Scientist: The target is a DNA-binding MarR family transcriptional regulator from Actinomycetes: MAAVSKTESPPPAAGGMAEPDPMPGSIGGLLQRAFVAITTYVERGLVQAGYDISPARAGNVMRNISPEGSTIVEIARAAGVSKQAISRQAEGLERLGYVVIETSDTDRRMRIVKPTKFGLASRYVVADLYEGIEARIEERVGTADLAAFKRVIDALQDIDAGSSRE

The starting binder is a nanobody, numbered sequentially rather than by an antibody scheme: QLQLVESGGGLVQAGGSLRLSCTASGSVDNMGWFRQGPGKEREFVAYITGDDGSTYYADSVKGRFTISRDNAKNTLYLQMNSLKSEDTAVYYCAAEEKGNYGRRVWGKGTRVTVSS

The predicted pose of the binder on its target:
Amino acid sequence: MAAVSKTESPPPAAGGMAEPDPMPGSIGGLLQRAFVAITTYVERGLVQAGYDISPARAGNVMRNISPEGSTIVEIARAAGVSKQAISRQAEGLERLGYVVIETSDTDRRMRIVKPTKFGLASRYVVADLYEGIEARIEERVGTADLAAFKRVIDALQDIDAGSSRE
Amino acid sequence: QLQLVESGGGLVQAGGSLRLSCTASGSVDNMGWFRQGPGKEREFVAYITGDDGSTYYADSVKGRFTISRDNAKNTLYLQMNSLKSEDTAVYYCAAEEKGNYGRRVWGKGTRVTVSS
């Protein structure tokens, strides 16, 4: 929840902090809190739609697999976490019916994670939830500010591109 | 709205067989069976797709369980053969409601107890 609201009381006191938070409005802190808010909203919506998947636990796998399947190594690289973590997460999702884990016919040590049709169906629920999030944000801040925010997010993805290697 | 009613659970000796049924009150797409054993998390057992009838099974039940559906009766089945004590669980039917963005609906479950 952003600090901009019509009920502009002073921000909650920082009681309980021994020192001031040195980065209270930093981009890093804001992104982390926004990510938690969004994933919490999506998790509640998935539960209401009959799914038992947590974006915080399952997102590393579900955001990084292709419909035709992805190896554990590919998913781990894309998610930026260890192969051990991805393997455990994929096994949990398999127990819940969101993916299947297959062994390659040509290399029995290669594990391929493929979404089930049950798993793919949850993506449409998630897409609808994100459309709702954007509509709510647009109501609060307007179309122009939302578009500008998206441009900033795009620029952040490129923060290291090219400039450090000129 | 959409309701799923399971039946066919009961007490059976190890090595025996049971057939579970699940009748849907409305239009469904993909359907499946899940189970929850004592002190365990709910786990996937089998599913069958609504578009082409493809089937998928958990490794623990492959070769012993067969999922099928009768679209005329709007009913999902699970034929369970060569039952083991570890198959003891409450079995739940799940289905995705047609035309409702993949919303998944669950039945209340039917208990299967496999005695040794």

What is the site like?

Colleague: It spans helices and loops around target Ala49 to Asp52, Glu94 to Tyr98 and Thr116 to Asp128, mixing aromatic, small and charged residues. Every structure and outcome here is a model's prediction, not an experimental result. The starting nanobody, our current lead, has no reliable placement on the target.

Scientist: Does binding get worse or better with asparagine in place of binder Tyr47?

Colleague: Worse, the prediction says. The swap trades an aromatic ring just before CDR2, the second binding loop, for a small amide. Neither version docks convincingly, so contacts can't explain it.

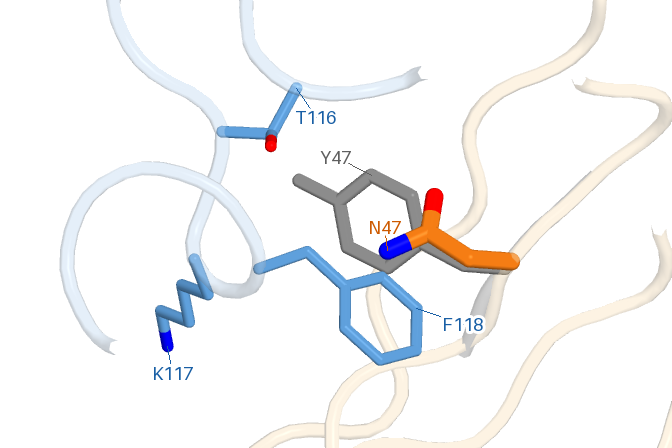
Binder Tyr47 (gray) becomes asparagine (orange), with target Thr116, Lys117 and Phe118 in blue. These views use one predicted model apiece and draw its polar contacts as dashes; the description keeps to bonds found in a majority of the models.

Scientist: With phenylalanine in place of its Asn30, glutamate in place of Asp51 and proline in place of Arg104, how well does the nanobody bind?

Colleague: Less well than before, as modelled. CDR1 gains a ring, CDR2 a longer acid and CDR3 a residue without a backbone NH. Their effects can't be separated.

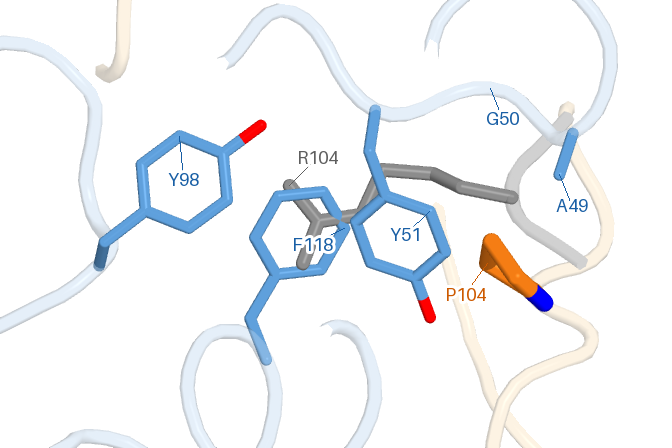
Proline in place of binder Arg104, with target Ala49, Tyr51 and Phe118.

Scientist: Would isoleucine in place of binder Asp52 bind less well than the current lead?

Colleague: Yes, it's expected to. A hydrophobic branch may be unwelcome on a probably exposed CDR2 turn, though no dependable pose supports that guess.

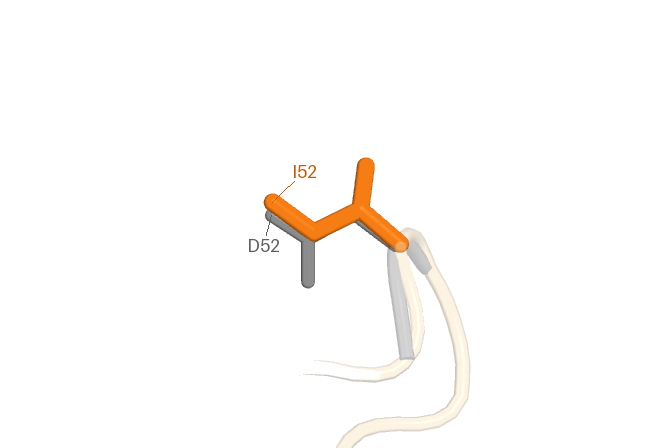
Isoleucine in place of binder Asp52, with no target residue close enough to draw.

Scientist: How do glutamine in place of binder Tyr47, tyrosine in place of Ala94 and leucine in place of Glu96 alter recognition?

Colleague: Predicted recognition worsens. A ring disappears beside CDR2, while the start of CDR3 gains bulk and loses a charge. No single swap can be blamed.

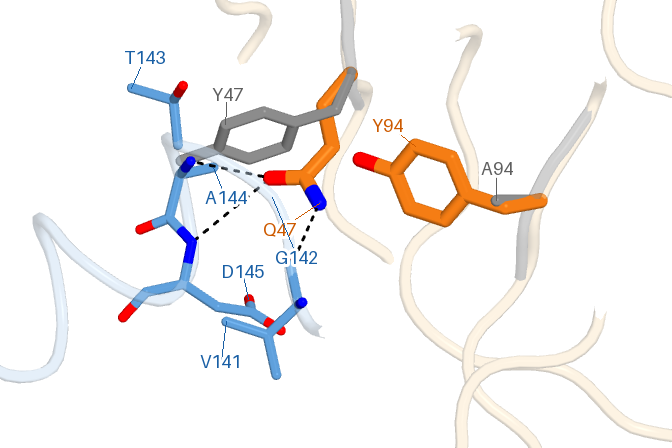
Glutamine and tyrosine in place of binder Tyr47 and Ala94, with target Val141 to Asp145.

Scientist: What happens if we go with leucine in place of binder Arg104?

Colleague: Computed binding gets weaker. A positive charge late in CDR3 gives way to a hydrocarbon, and the placement stays too uncertain to say why that hurts.

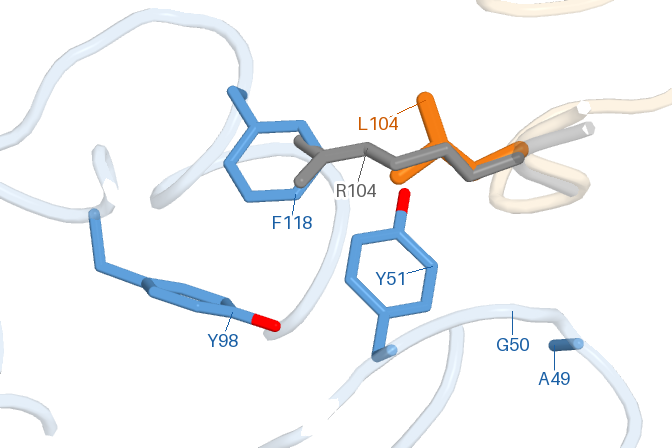
Leucine in place of binder Arg104, with target Gly50, Tyr51 and Phe118.

Scientist: Does the variant with glutamine in place of binder Asn30 outperform the current lead?

Colleague: No, it's predicted to underperform. This CDR1 residue keeps its amide and grows by one carbon, with no trustworthy contacts to account for the drop.

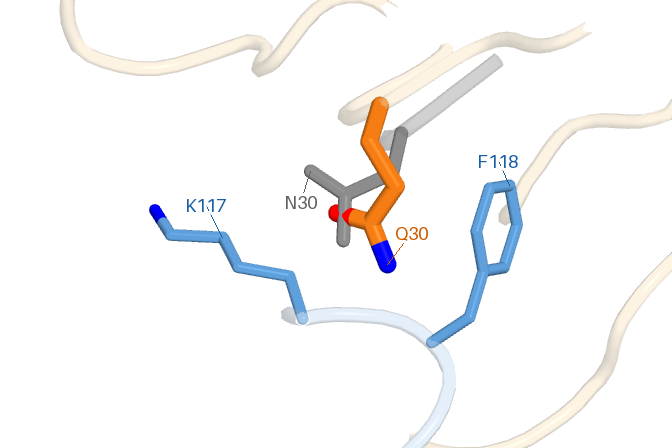
Glutamine in place of binder Asn30, with target Lys117 and Phe118.

Scientist: Is binding worse or better with proline in place of that same Asn30?

Colleague: Worse, by the prediction. Proline removes the amide and restricts the backbone, which might not suit CDR1, but the pose is unresolved.

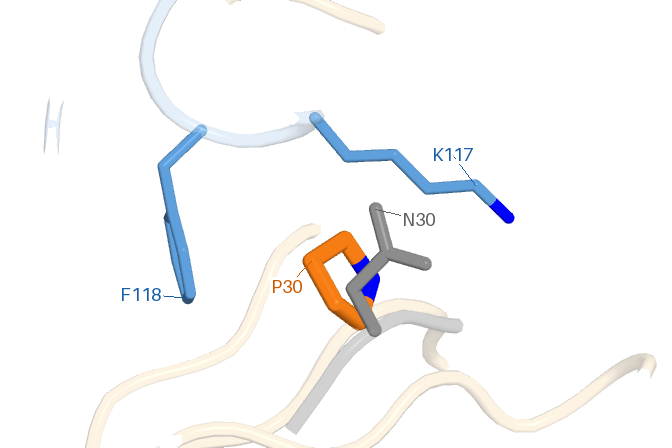
Proline in place of binder Asn30, with target Lys117 and Phe118.

Scientist: With glutamine in place of its Arg104, how well does the nanobody bind?

Colleague: Probably less well, going by the model. The side chain stays polar but loses its charge. Neither version has a credible interface to compare.

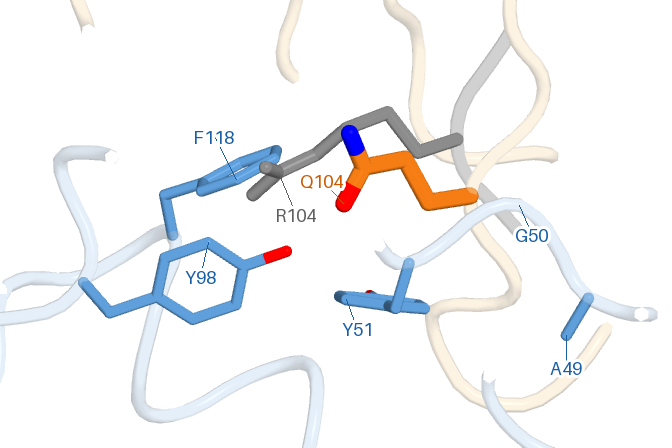
Glutamine in place of binder Arg104, with target Tyr51, Tyr98 and Phe118.

Scientist: Would tyrosine in place of binder Arg104 bind less well than the current lead?

Colleague: Yes, less well in the prediction. An aromatic ring replaces the flexible, charged chain without settling the nanobody anywhere, so the cause is unclear.

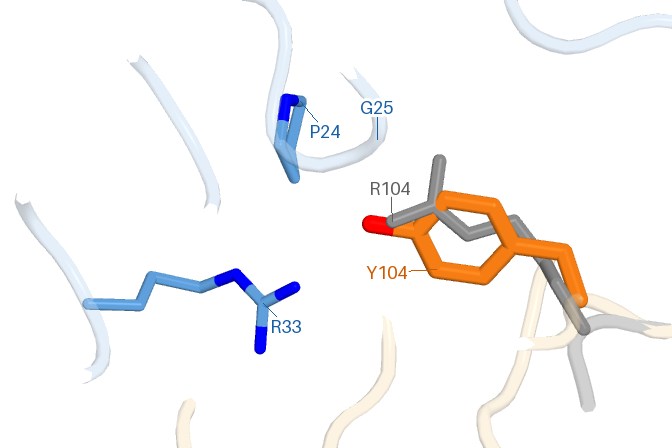
Tyrosine in place of binder Arg104, with target Pro24, Gly25 and Arg33.

Scientist: How does glutamine in place of binder Asp51 alter recognition?

Colleague: Modelled recognition worsens. CDR2 loses a negative charge that could attract a basic target residue, although the docking is too doubtful to tell.

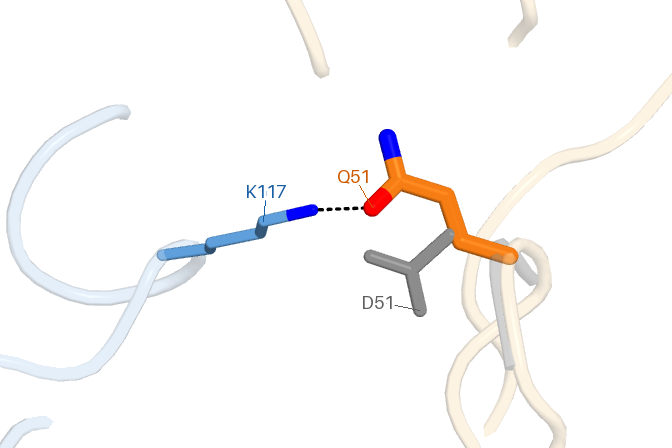
Glutamine in place of binder Asp51, with target Lys117.

Scientist: What happens with tyrosine in place of binder Glu96?

Colleague: Predicted binding weakens. An acid early in CDR3 becomes a large ring, possibly hard to accommodate, but no firm pose shows that.

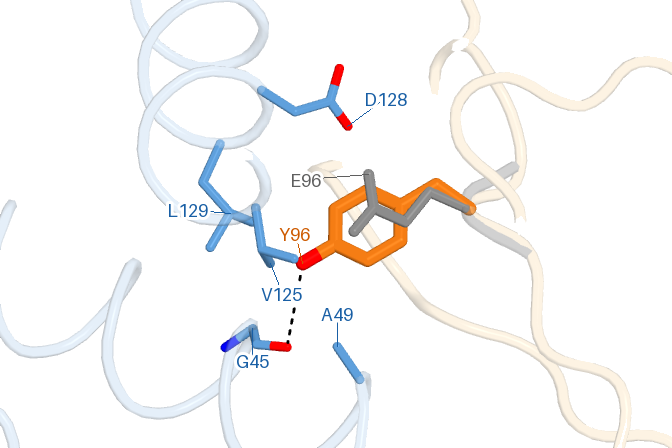
Tyrosine in place of binder Glu96, with target Ala49, Val125 and Asp128.

Scientist: Does proline in place of binder Thr49, with glutamine in place of Arg103 and lysine in place of Arg104, outperform the current lead?

Colleague: No, it's computed to underperform. CDR2 gains a backbone constraint and CDR3 loses a charge, and their contributions are unknown.

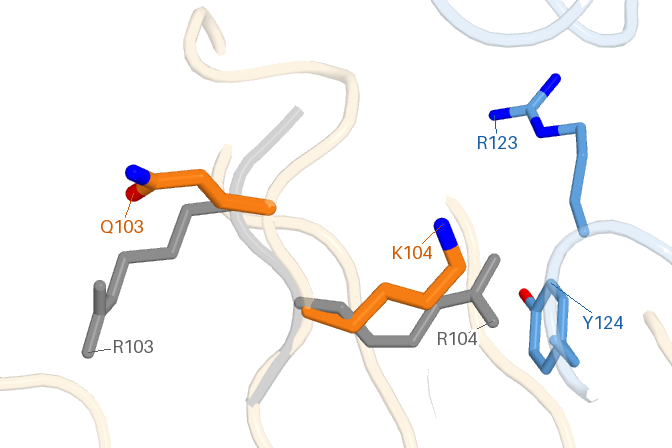
Glutamine and lysine in place of binder Arg103 and Arg104, with target Arg123 and Tyr124.

Scientist: Is binding worse or better with isoleucine in place of binder Gly32, glutamine in place of Thr49 and methionine in place of Arg104?

Colleague: Worse, according to the prediction. Added bulk just after CDR1 could crowd the fold, but no swap is isolated and the placement is unreliable.

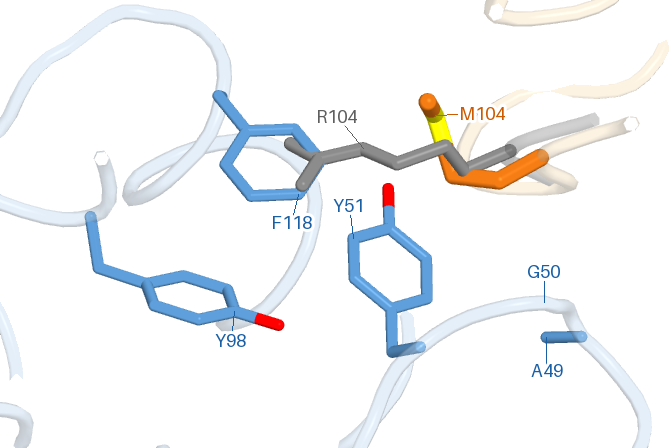
Methionine in place of binder Arg104, with target Ala49, Tyr51 and Phe118.

Scientist: With proline in place of its Met31, threonine in place of Asp51 and tyrosine in place of Arg103, how well does the nanobody bind?

Colleague: Less well, in the model, so the starting sequence remains the current lead. Two loop charges and a usually buried methionine are lost together, with no dependable contacts to interpret.

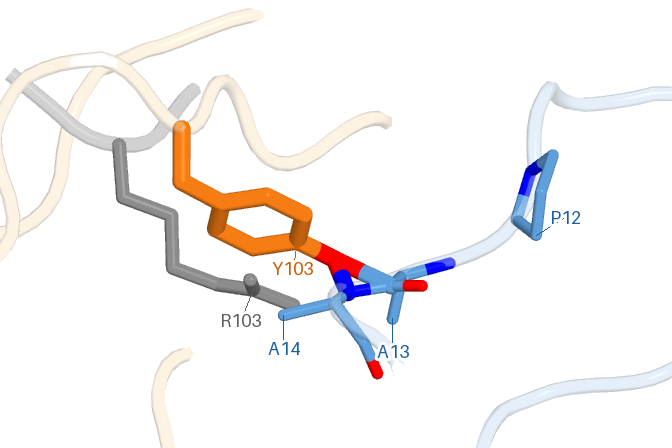
Tyrosine in place of binder Arg103, with target Pro12, Ala13 and Ala14.

Scientist: Would threonine in place of binder Asn30, tyrosine in place of Gly102 and leucine in place of Arg104 bind less well than the current lead?

Colleague: No, it's predicted to bind far better, and becomes the current lead. A credible pose now emerges. Binder Thr30 rests against target Phe118. Binder Tyr102 lies against target Ala121 and Tyr124, and its backbone hydrogen-bonds to target Tyr51. Binder Leu104 makes a backbone-to-backbone hydrogen bond with target Ala49 and nestles against Gly50, Tyr51 and Phe118.

Nonpolar surfaces plausibly suit this aromatic patch. Yet Leu104 alone fares worse, so the gain seems to need at least one of the other swaps.

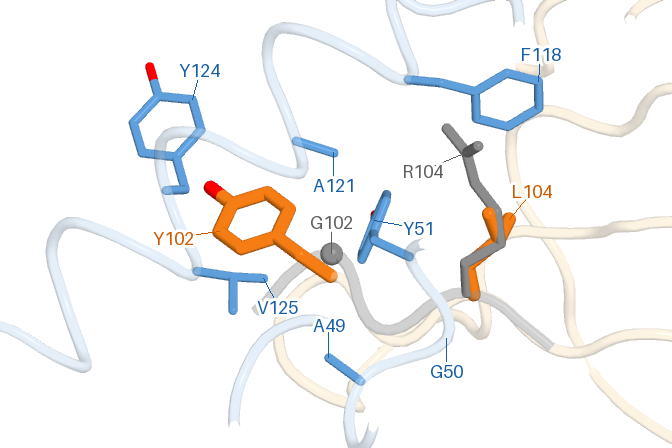
Tyrosine and leucine in place of binder Gly102 and Arg104, with target Tyr51, Phe118 and Tyr124.

Scientist: How does leucine in place of binder Glu96 alter recognition?

Colleague: Predicted recognition improves, making this the current lead. Glutamate already touches target Phe118; leucine keeps that contact and reaches Ala121, probably sparing the cost of burying a charge. Binder Tyr47 loses its packing and hydrogen bond with target Lys117, apparently an affordable loss. The same swap appears in an earlier losing variant, so context may matter.

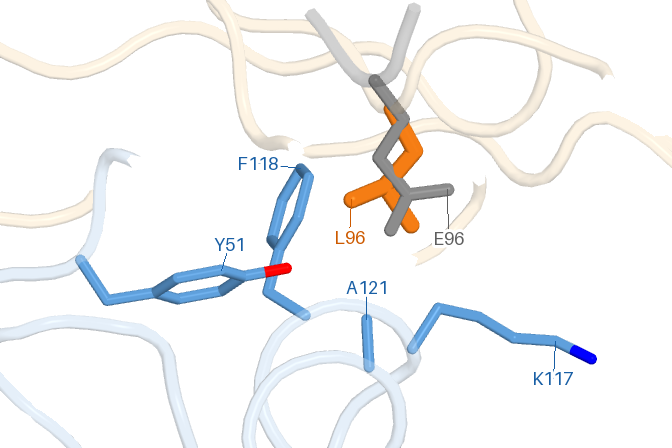
Leucine in place of binder Glu96, with target Phe118 and Ala121.

Scientist: What happens if we go with glutamine in place of binder Leu104?

Colleague: Computed binding gets weaker, so leucine stays. Glutamine keeps the backbone bond to target Ala49, touches the same neighbours and adds a hydrogen bond to target Tyr98, but binder Tyr102 loses contact with target Val125. Perhaps the new bond can't repay that loss and the cost of stripping water from an amide.

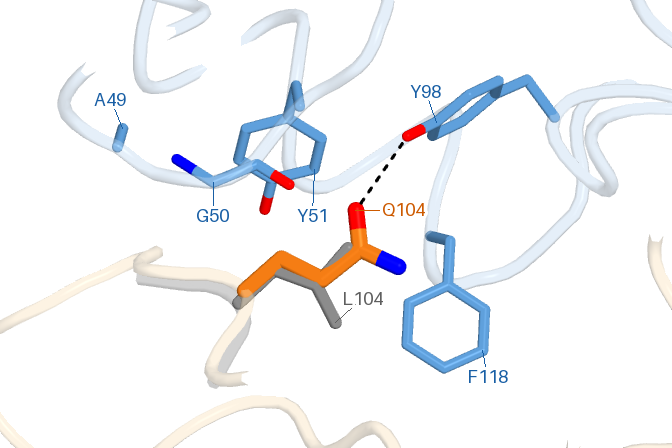
Glutamine in place of binder Leu104, with target Ala49, Tyr98 and Phe118.

Scientist: Which design is best overall?

Colleague: The one carrying Thr30, Leu96, Tyr102 and Leu104, predicted to bind far better than the start, with moderate confidence in its interface: QLQLVESGGGLVQAGGSLRLSCTASGSVDTMGWFRQGPGKEREFVAYITGDDGSTYYADSVKGRFTISRDNAKNTLYLQMNSLKSEDTAVYYCAALEKGNYYRLVWGKGTRVTVSS

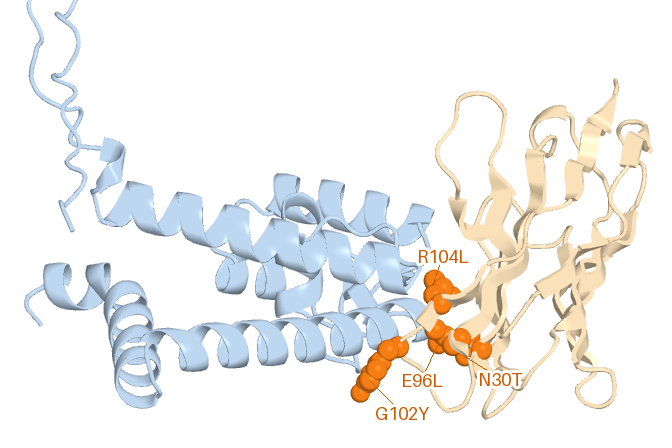
The final complex, with the target pale blue, the binder pale orange and the changed side chains as orange spheres.

Scientist: What does this target want from a binder?

Colleague: The predictions favor largely nonpolar cover for target Phe118, supplied by binder Thr30, Phe34, Tyr47, Leu96 and Leu104, and an aromatic side chain at binder 102 lying along target Tyr124, Val125 and Asp128. Thr30 and Tyr102 are supported only as part of a combination.

Around that core, acidic binder Asp51 forms a salt bridge with target Lys117, which binder Thr30 and Thr49 also touch. Binder Phe44, Leu104 and Trp106 hydrogen-bond to the target backbone at Arg95, Ala49 and Gly50, respectively.

The predictions favor keeping binder Tyr47, Asp51 and Asp52 and, once this pose forms, choosing leucine over glutamate at 96 and over glutamine at 104. They argue against trading hydrophobic character in this patch for an extra hydrogen bond.